The target is a bacterial protein containing a DUF1800 domain. Its binding site is mostly helical, mixing aromatic and aliphatic patches with charged side chains.

Target sequence: MVLSEHSLRERMTWFWHGHWATSYQKVDDALPMYLQNQTLRRNALGNFGQMSREMVNDAALIFWLDGQRNTVKAPNENLSRELMELFTLGVNRYSEEDVKETAKALTGYKIDKSSGKVIFYPRQHFSGAIKVLGTQSSFDASTLSDFLVARSDSALFITERIWYRFISSMNPLIDASLTSSFASRDIAALVKAIGRHSALDNPDNSMVKSPIDWFVSAARALSITPSKFSNPNNIRNYLDLLGQRPFFPPNVGGWPADQAWLSTSSAQYRIQFATKLVKEADLSPIASLAPNARIDGLADWLGVVEWSSRTKMALNGAIRDPARLALLALCSPEYVVSA

The starting binder is a helical miniprotein of 94 residues: MSKEELKKMLKLLADFLEIIADEPKSSKQRENFFQELLHFLRSQAVDEEEEDLHNKIRAIIDEYFEKVKKDPENEDEFFKEAIKKIKEEIKKFL

Structure prediction before any mutation:
């Protein structure tokens, strides 16, 4: 896969927003959120250590994780825990004592909402020595961030996160040599190294949604945020394009062609959950369309750009059964791939 | 996402978790799954009740990793137990 730097920067900016996952709803202020977006976009292909240093001083992130409520007298461990668990090291890489100690390094940071900036109050900051991950030192937010990011398990964690975004979280065969491409925390170098791997191995695994990402997108589409479908006049034009068999022949070998395709095209957990989901979903957006218009309607509904010929063959076998059709679409390679 | 939409999502998540518990997985795949679950739950936590749910689920996942560290031979059982406990916390929230 070859991406322009502009296209890759946009994709990585989206990735970093997911990684740092700040809620606009909780922050409820456009200025800090705008500044955070600028920080992530500016650093999207740069140095992860620089990104992390800027992010631990980001007003939106601090507010979202109650960092401004973290004082020496009344510690708040939210930011320190998330910094280690979600942003730099990953689960199972630190102790509760490490969380308590790192929270001390994050005291004294307040938010000026009028400027969207963080103000540091040294007299409210714990300046003594703390012990974090076996190292005793005096830290502030910036030096703590640098310390965490400098760890080899941080390099591995970030390498794995980006690998899973471009490959698949169901294929954890991360090559330890890829972390050498990330030795200086150069994001662009790592993405390029991963791109060379993905181009050679297995296109069916490339850009595959994680189980959680697939679950969220499927549930939103069918249950949480009802999808819109195309104008009925457009649907009539699609009937002519489909050119489909008006009836389905009896099964050859005792089961439909779409069943064979489904078994080889998708993981069992997707098939099982999609079966439950479509059973309870309001399928009227598709069922209200003429059968020959449903395949294009599904693409619009699920945000799929185009179905492959193999997928169209399976979908055509189910155009008279909206539940079966939706099941096949949710499990298709085109839907399973990350945007 | 509104609180009503989140509750709908969490009800569906409980169903999804049951399916995931029965899928064969490597230790690394289970770790990755919990990492992604925590990212998702954190991203949706706006009020104190939602943050409390996230923290309770995090505690269950932390316990899972401690159990696996002490007794790696029973990781599959610990994973299913953690999923069951997570589903119970979701039900209490709903």
């Amino acid at each position: 896969m070859v991406l322009s730097e502009h296209s890759l920067r946009e994709r990585m900016t989206w990735f970093w927003h997911g990684h740092w996952a700040t809620s606009y709803q909780k922050v409820d202020d456009a200025l800090p959120m705008y500044l955070q977006n600028q920080t992530l976009r500016r650093n999207a292909l740069g140095n992860f250590g620089q990104m992390s240093r800027e992010m631990v001083n980001d007003a939106a992130l601090i507010f979202w994780l109650d960092g401004q409520r973290n004082t020496v007298k009344a510690p708040n461990e939210n930011l320190s825990r998330e910094l280690m668990e979600l942003f730099t090291l990953g689960v199972n890489r630190y102790s509760e004592e490490d969380v308590k100690e790192t929270a001390k390094a994050l005291t004294g940071y307040k938010i000026d909402k009028s400027s969207g900036k963080v103000i540091f109050y040294p007299r409210q900051h714990f300046s003594g020595a703390i012990k974090v991950l076996g190292t005793q030192s005096s830290f502030d937010a910036s030096t703590l961030s640098d310390f965490l990011v400098a760890r080899s398990d941080s390099a591995l964690f970030i390498t794995e996160r980006i690998w899973y975004r471009f490959i698949s979280s169901m294929n954890p065969l991360i090559d330890a040599s890829l972390t050498s491409s990330f030795a200086s925390r150069d994001i662009a170098a790592l993405v390029k190294a991963i791109g060379r791997h993905s181009a050679l191995d297995n296109p069916d695994n490339s850009m595959v949604k994680s189980p959680i990402d697939w679950f969220v997108s499927a549930a939103r589409a069918l249950s949480i945020t009802p999808s819109k479908f195309s104008n009925p006049n457009n649907i009539r034009n699609y009937l002519d394009l489909l050119g489909q068999r008006p009836f389905f022949p009896p099964n050859v070998g005792g089961w439909p062609a779409d069943q064979a395709w489904l078994s080889t095209s998708s993981a069992q957990y997707r098939i099982q959950f999609a079966t439950k989901l479509v059973k309870e979903a309001d399928l009227s957006p598709i069922a209200s369309l003429a059968p020959n218009a449903r395949i294009d309607g599904l693409a619009d509904w699920l945000g799929v750009v185009e179905w492959s010929s193999r997928t169209k063959m399976a979908l055509n076998g189910a155009i008279r059964d909206p539940a079966r059709l939706a099941l096949l679409a949710l499990c298709s390679p085109e839907y399973v791939v990350s945007a | 996402m509104s609180k009503e939409e989140l509750k709908k999502m969490l009800k569906l998540l409980a169903d999804f978790l049951e399916i995931i518990a029965d899928e064969p997985k490597s230790s690394k795949q289970r770790e990755n799954f919990f990492q992604e679950l925590l990212h998702f739950l954190r991203s949706q936590a706006v009020d104190e009740e939602e943050e409390d749910l996230h923290n309770k689920i995090r505690a269950i996942i932390d316990e899972y990793f401690e159990k696996v560290k002490k007794d790696p031979e029973n990781e599959d059982e610990f994973f299913k137990e953690a999923i069951k406990k997570i589903k119970e916390e979701i039900k209490k929230f709903l």

All structures and binding outcomes here are computed, not measured. Each trial mutates the baseline, meaning the best binder so far.

Problem: Is predicted binding tighter or looser after I20Y, E23Y, R42Y and R58Q?

Solution: Much looser. In the baseline, binder Ile20 and Glu23 touch target Tyr269, while the two arginines form salt bridges with target Glu82 and, for Arg58, Glu85. Losing those positive charges may hurt, but the variant has no reliable pose to inspect.

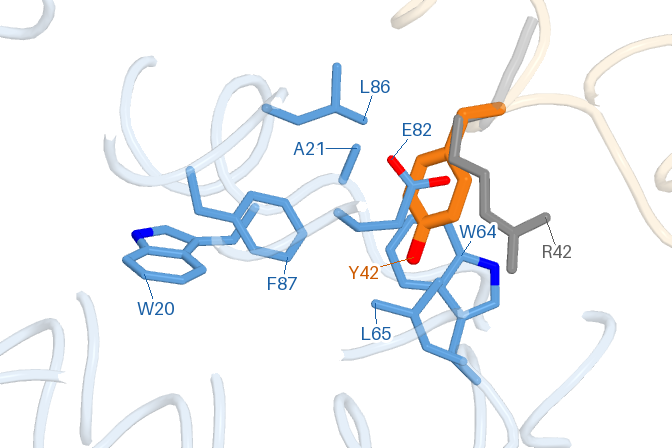
R42Y, with the variant laid onto the earlier pose near target Trp64, Glu82 and Leu86, shows the old side chain in gray, the new in orange and the target in blue. Here and below, any dashes link polar atoms that lie close in one sampled model; the description keeps to bonds found in a majority of the models.

Problem: Does the K87M variant hold the target more tightly in the model?

Solution: Seemingly not; its grip stays similar. Neither lysine nor methionine makes lasting target contact from this spot in helix 4, so the baseline stands.

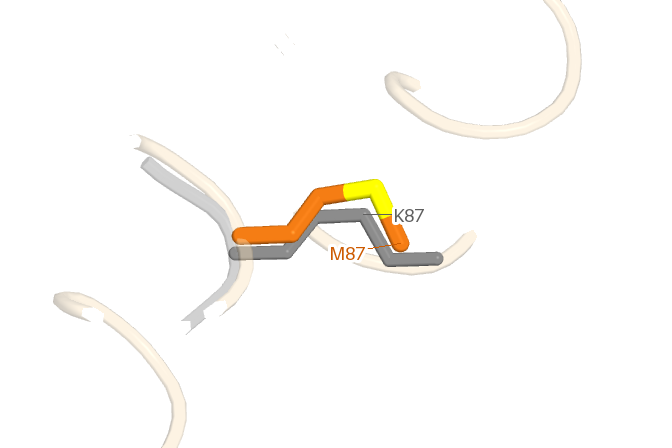
K87M is shown with no target residue close enough to draw.

Problem: Imagine the baseline with M1I, E31A, Q35E and L38N. How would its predicted affinity compare?

Solution: Far lower, with no dependable pose. Binder Met1 and Leu38 only graze the target in the baseline, but Glu31 pairs with target Arg93, and Gln35 hydrogen-bonds to the backbone of target Glu85 and Val91. Glutamate cannot donate hydrogen bonds as glutamine does, one possible cause among several.

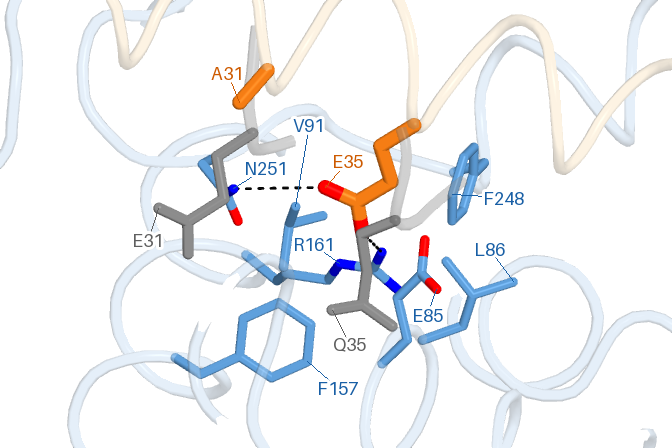
Q35E and E31A are shown with target Glu85, Val91, Phe157 and Arg161.

Problem: True or false: with K25M, the binder is predicted to bind less well.

Solution: False; predicted binding improves. The binder's loop residue Lys25 has no stable partner, whereas methionine rests against target Met170, plausibly adding a hydrophobic contact. K25M joins the baseline.

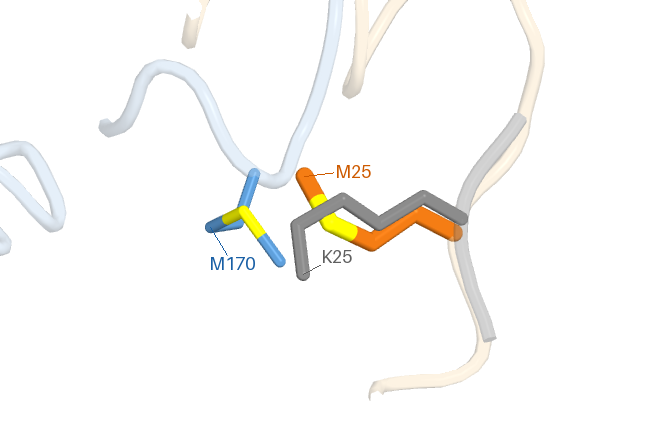
K25M is shown beside target Met170.

Problem: If we make I19F, N32L, S43R and D62R, do we lose predicted affinity?

Solution: No, we gain it. Binder Phe19 keeps isoleucine's partners, target Tyr269, Gln272 and Phe273, now offering them an aromatic ring. Leu32 gives up hydrogen bonds for packing against target Tyr164 and Pro172. Arg43 turns a glancing contact into packing on target Ala21 and a backbone hydrogen bond to target Ser23. Arg62 replaces a negative charge near target Glu96 and hydrogen-bonds to target Tyr94.

No single mutation can take the credit. All four are carried forward alongside Met25, although its contact with target Met170 disappears.

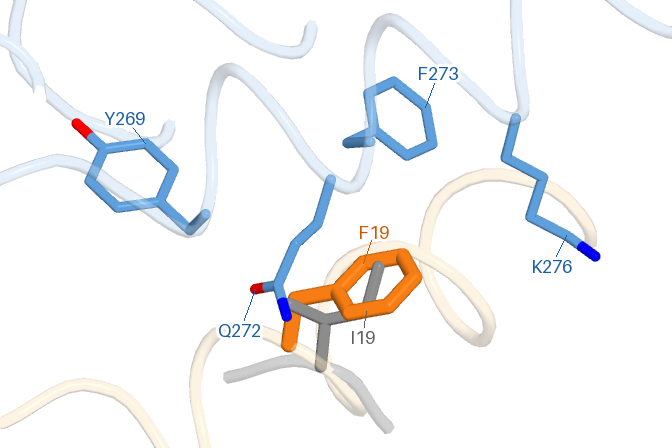
I19F is shown with target Tyr269, Gln272, Phe273 and Lys276.

Problem: Going by predicted binding, would I regret ordering L13Y, K28R, L38Y and R43F together?

Solution: Probably; predicted binding gets much worse. Baseline Leu13 and Leu38 lie against target Phe215 and Val91, Lys28 pairs with target Glu160, and Arg43 meets target Ala21. Three new rings may crowd the interface, but no trustworthy pose emerges to confirm that.

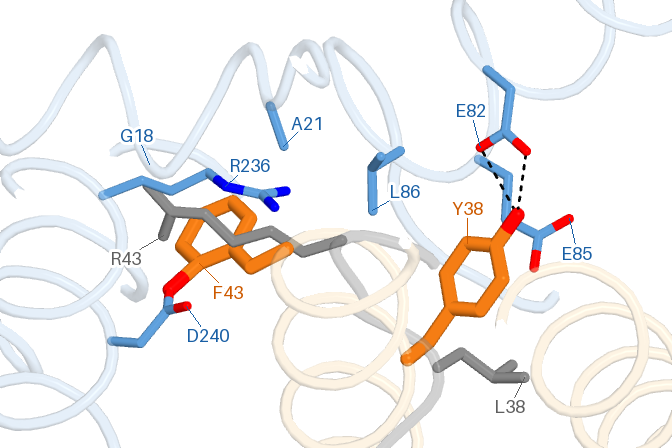
R43F and L38Y are shown with target Ala21, Glu82, Glu85 and Leu86.

Problem: Should we expect tighter or looser binding after M9R?

Solution: Far looser. Met9, in the binder's first helix, nestles against target Phe215, Ala219 and Ile224. Arginine merely brushes target Asn237 and Asp240 in a shifted pose, and neighboring helix 1 contacts vanish. The hydrophobic patch probably cannot accommodate a charge.

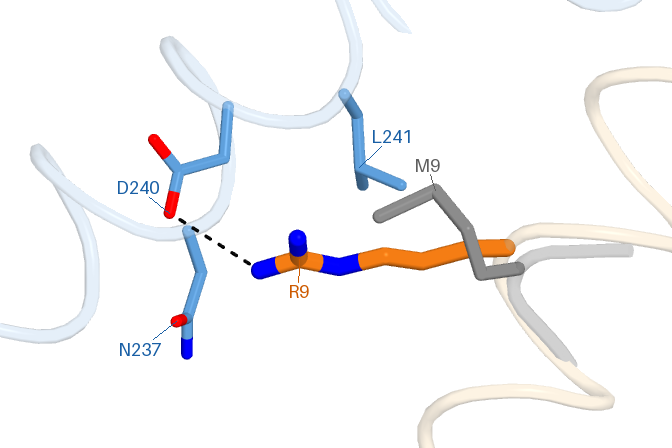
M9R is shown near target Asn237, Asp240 and Leu241, with the old binder laid onto the new pose.

Problem: Does a variant with M9T, F19W, E23I and F65L hold on more tightly in the model?

Solution: Seemingly not; its grip loosens. The pose moves, and binder positions 9, 19 and 23 lose their steady contacts, including Glu23's hydrogen bond to the target Tyr269 backbone. Leu65 still touches target Val91 and Asn92. Threonine may be too small and polar to replace Met9, though its effect is not isolated.

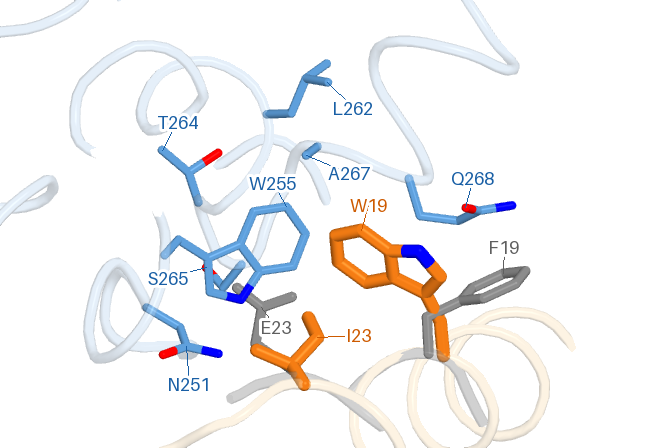
F19W and E23I are shown near target Trp255, Leu262 and Gln268, with the old binder laid onto the new pose.

Problem: Picture a binder differing from the baseline only by L38M. How would its predicted affinity compare?

Solution: It would be lower. Leu38, in binder helix 2, packs against target Val91, whereas methionine only skims Val91, Glu85 and Leu86. Binder Arg43 also loses its hydrogen bond to target Ser23. Leucine's branched shape may simply fit better.

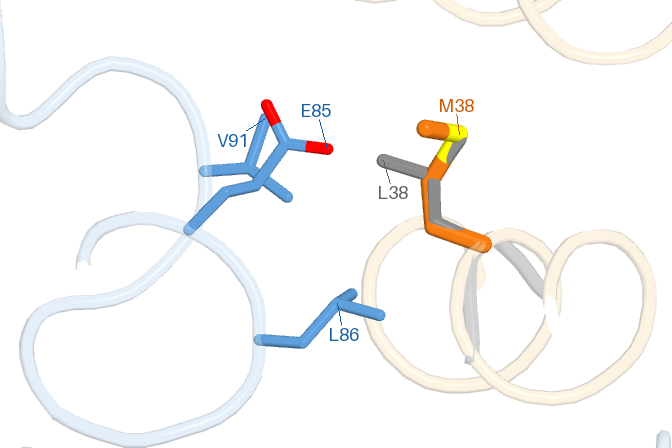
L38M is shown with target Glu85, Leu86 and Val91.

Problem: True or false: Q35D, E36R, L37T and R42G together weaken predicted binding.

Solution: True, severely, and no convincing pose remains. These helix 2 mutations remove Gln35's hydrogen-bond donor, reverse the charge that pairs with target Arg165, shrink the leucine touching target Ile212, and delete a salt bridge to target Glu82. Any of these could contribute.

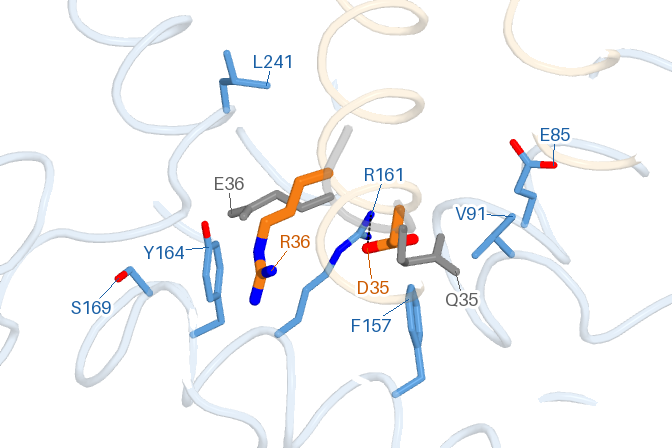
E36R and Q35D are shown with target Glu85, Phe157, Arg161 and Tyr164.

Problem: If we make K28V, Q35W, R43M and F65N, does predicted affinity suffer?

Solution: Yes, it falls. Binder Val28 cannot keep lysine's salt bridge to target Glu160, and Asn65 loses contact with target Val91. Trp35 swaps backbone hydrogen bonds to target Glu85 and Val91 for one to Leu86, while Met43 touches target Ala21, Thr22 and Ser23 without a hydrogen bond. The new packing apparently fails to repay these losses.

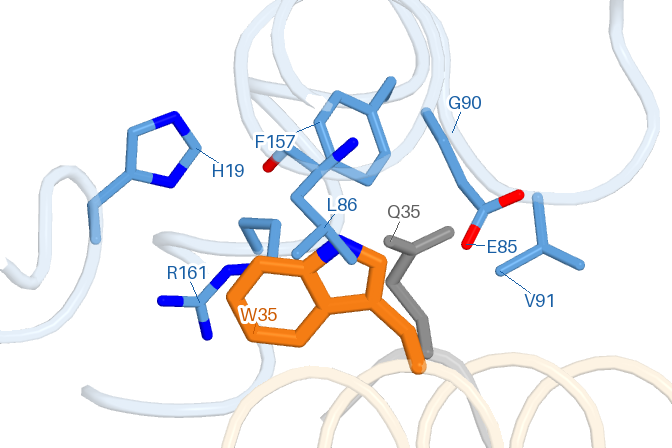
Q35W is shown with target Leu86, Val91, Phe157 and Arg161.

Problem: Would the predictions make me regret ordering F19H, E31Q, A45I and E51W together?

Solution: Probably; predicted binding drops sharply. Binder His19 hydrogen-bonds to target Gln272 but leaves Tyr269. Trp51 trades a salt bridge with target Lys26 for contact with Leu65. Gln31 sheds a like-charge pairing with target Glu160, and Ile45 settles against target Trp64. The lost ring contact and salt bridge may outweigh these gains.

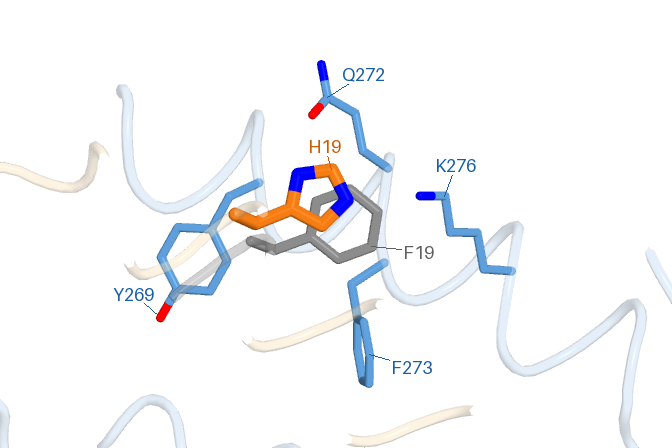
F19H is shown with target Tyr269, Gln272, Phe273 and Lys276.

Problem: Is modelled binding tighter or looser after R58Q alone?

Solution: Much looser. Arg58, in binder helix 3, forms salt bridges with target Glu82 and Glu85. Glutamine reaches both but offers only neutral hydrogen bonds, and binder Arg62 loses its bonds to target Tyr94. Charge seems to matter here despite nearby target Arg81, which may partly explain the first trial too.

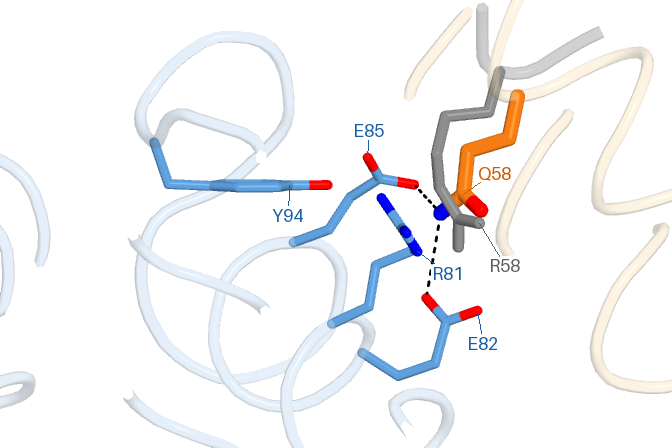
R58Q is shown with target Arg81, Glu82, Glu85 and Tyr94.

Problem: Is the F33Y variant expected to hold the target more tightly?

Solution: Seemingly not; its predicted grip loosens greatly. Phe33, in binder helix 2, sits against target Pro211 and Ile212. Tyrosine meets target Phe247 instead, the pose shifts, and helix 1 loses contact with target Ile224. The added hydroxyl probably suits this nonpolar spot poorly.

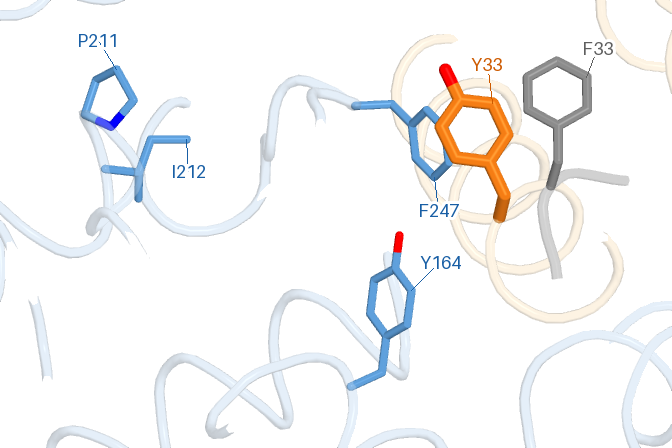
F33Y is shown with target Tyr164, Pro211, Ile212 and Phe247.

The best design carries I19F, K25M, N32L, S43R and D62R, and is predicted to bind far better than the start: MSKEELKKMLKLLADFLEFIADEPMSSKQRELFFQELLHFLRRQAVDEEEEDLHNKIRAIIREYFEKVKKDPENEDEFFKEAIKKIKEEIKKFL

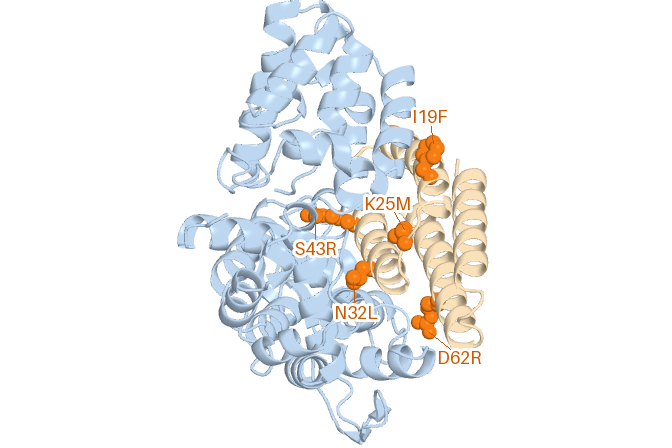
The final complex shows the target in pale blue, the binder in pale orange and the mutated side chains as orange spheres.

The predictions favor a hydrophobic face over the target's Pro211, Ile212, Phe215, Ile224, Tyr269 and Phe273, supplied by binder Met9, Leu12, Phe16, Phe19 and Phe33. They also favor leucine at binder position 38, beside target Val91, and a positive Arg58 facing target Glu82 and Glu85. Methionine helps at binder position 25, though its contact does not persist.

Support for binder Phe19, Leu32, Arg43 and Arg62 comes only as a group. Likewise, the hydrogen bonds of binder Gln35 and the salt bridges of Lys28, Glu36, Arg42 and Glu51 look worth keeping but are never tested singly. The predictions argue against a charge at binder position 9, a hydroxyl on the ring at 33, methionine at 38 and neutralizing position 58.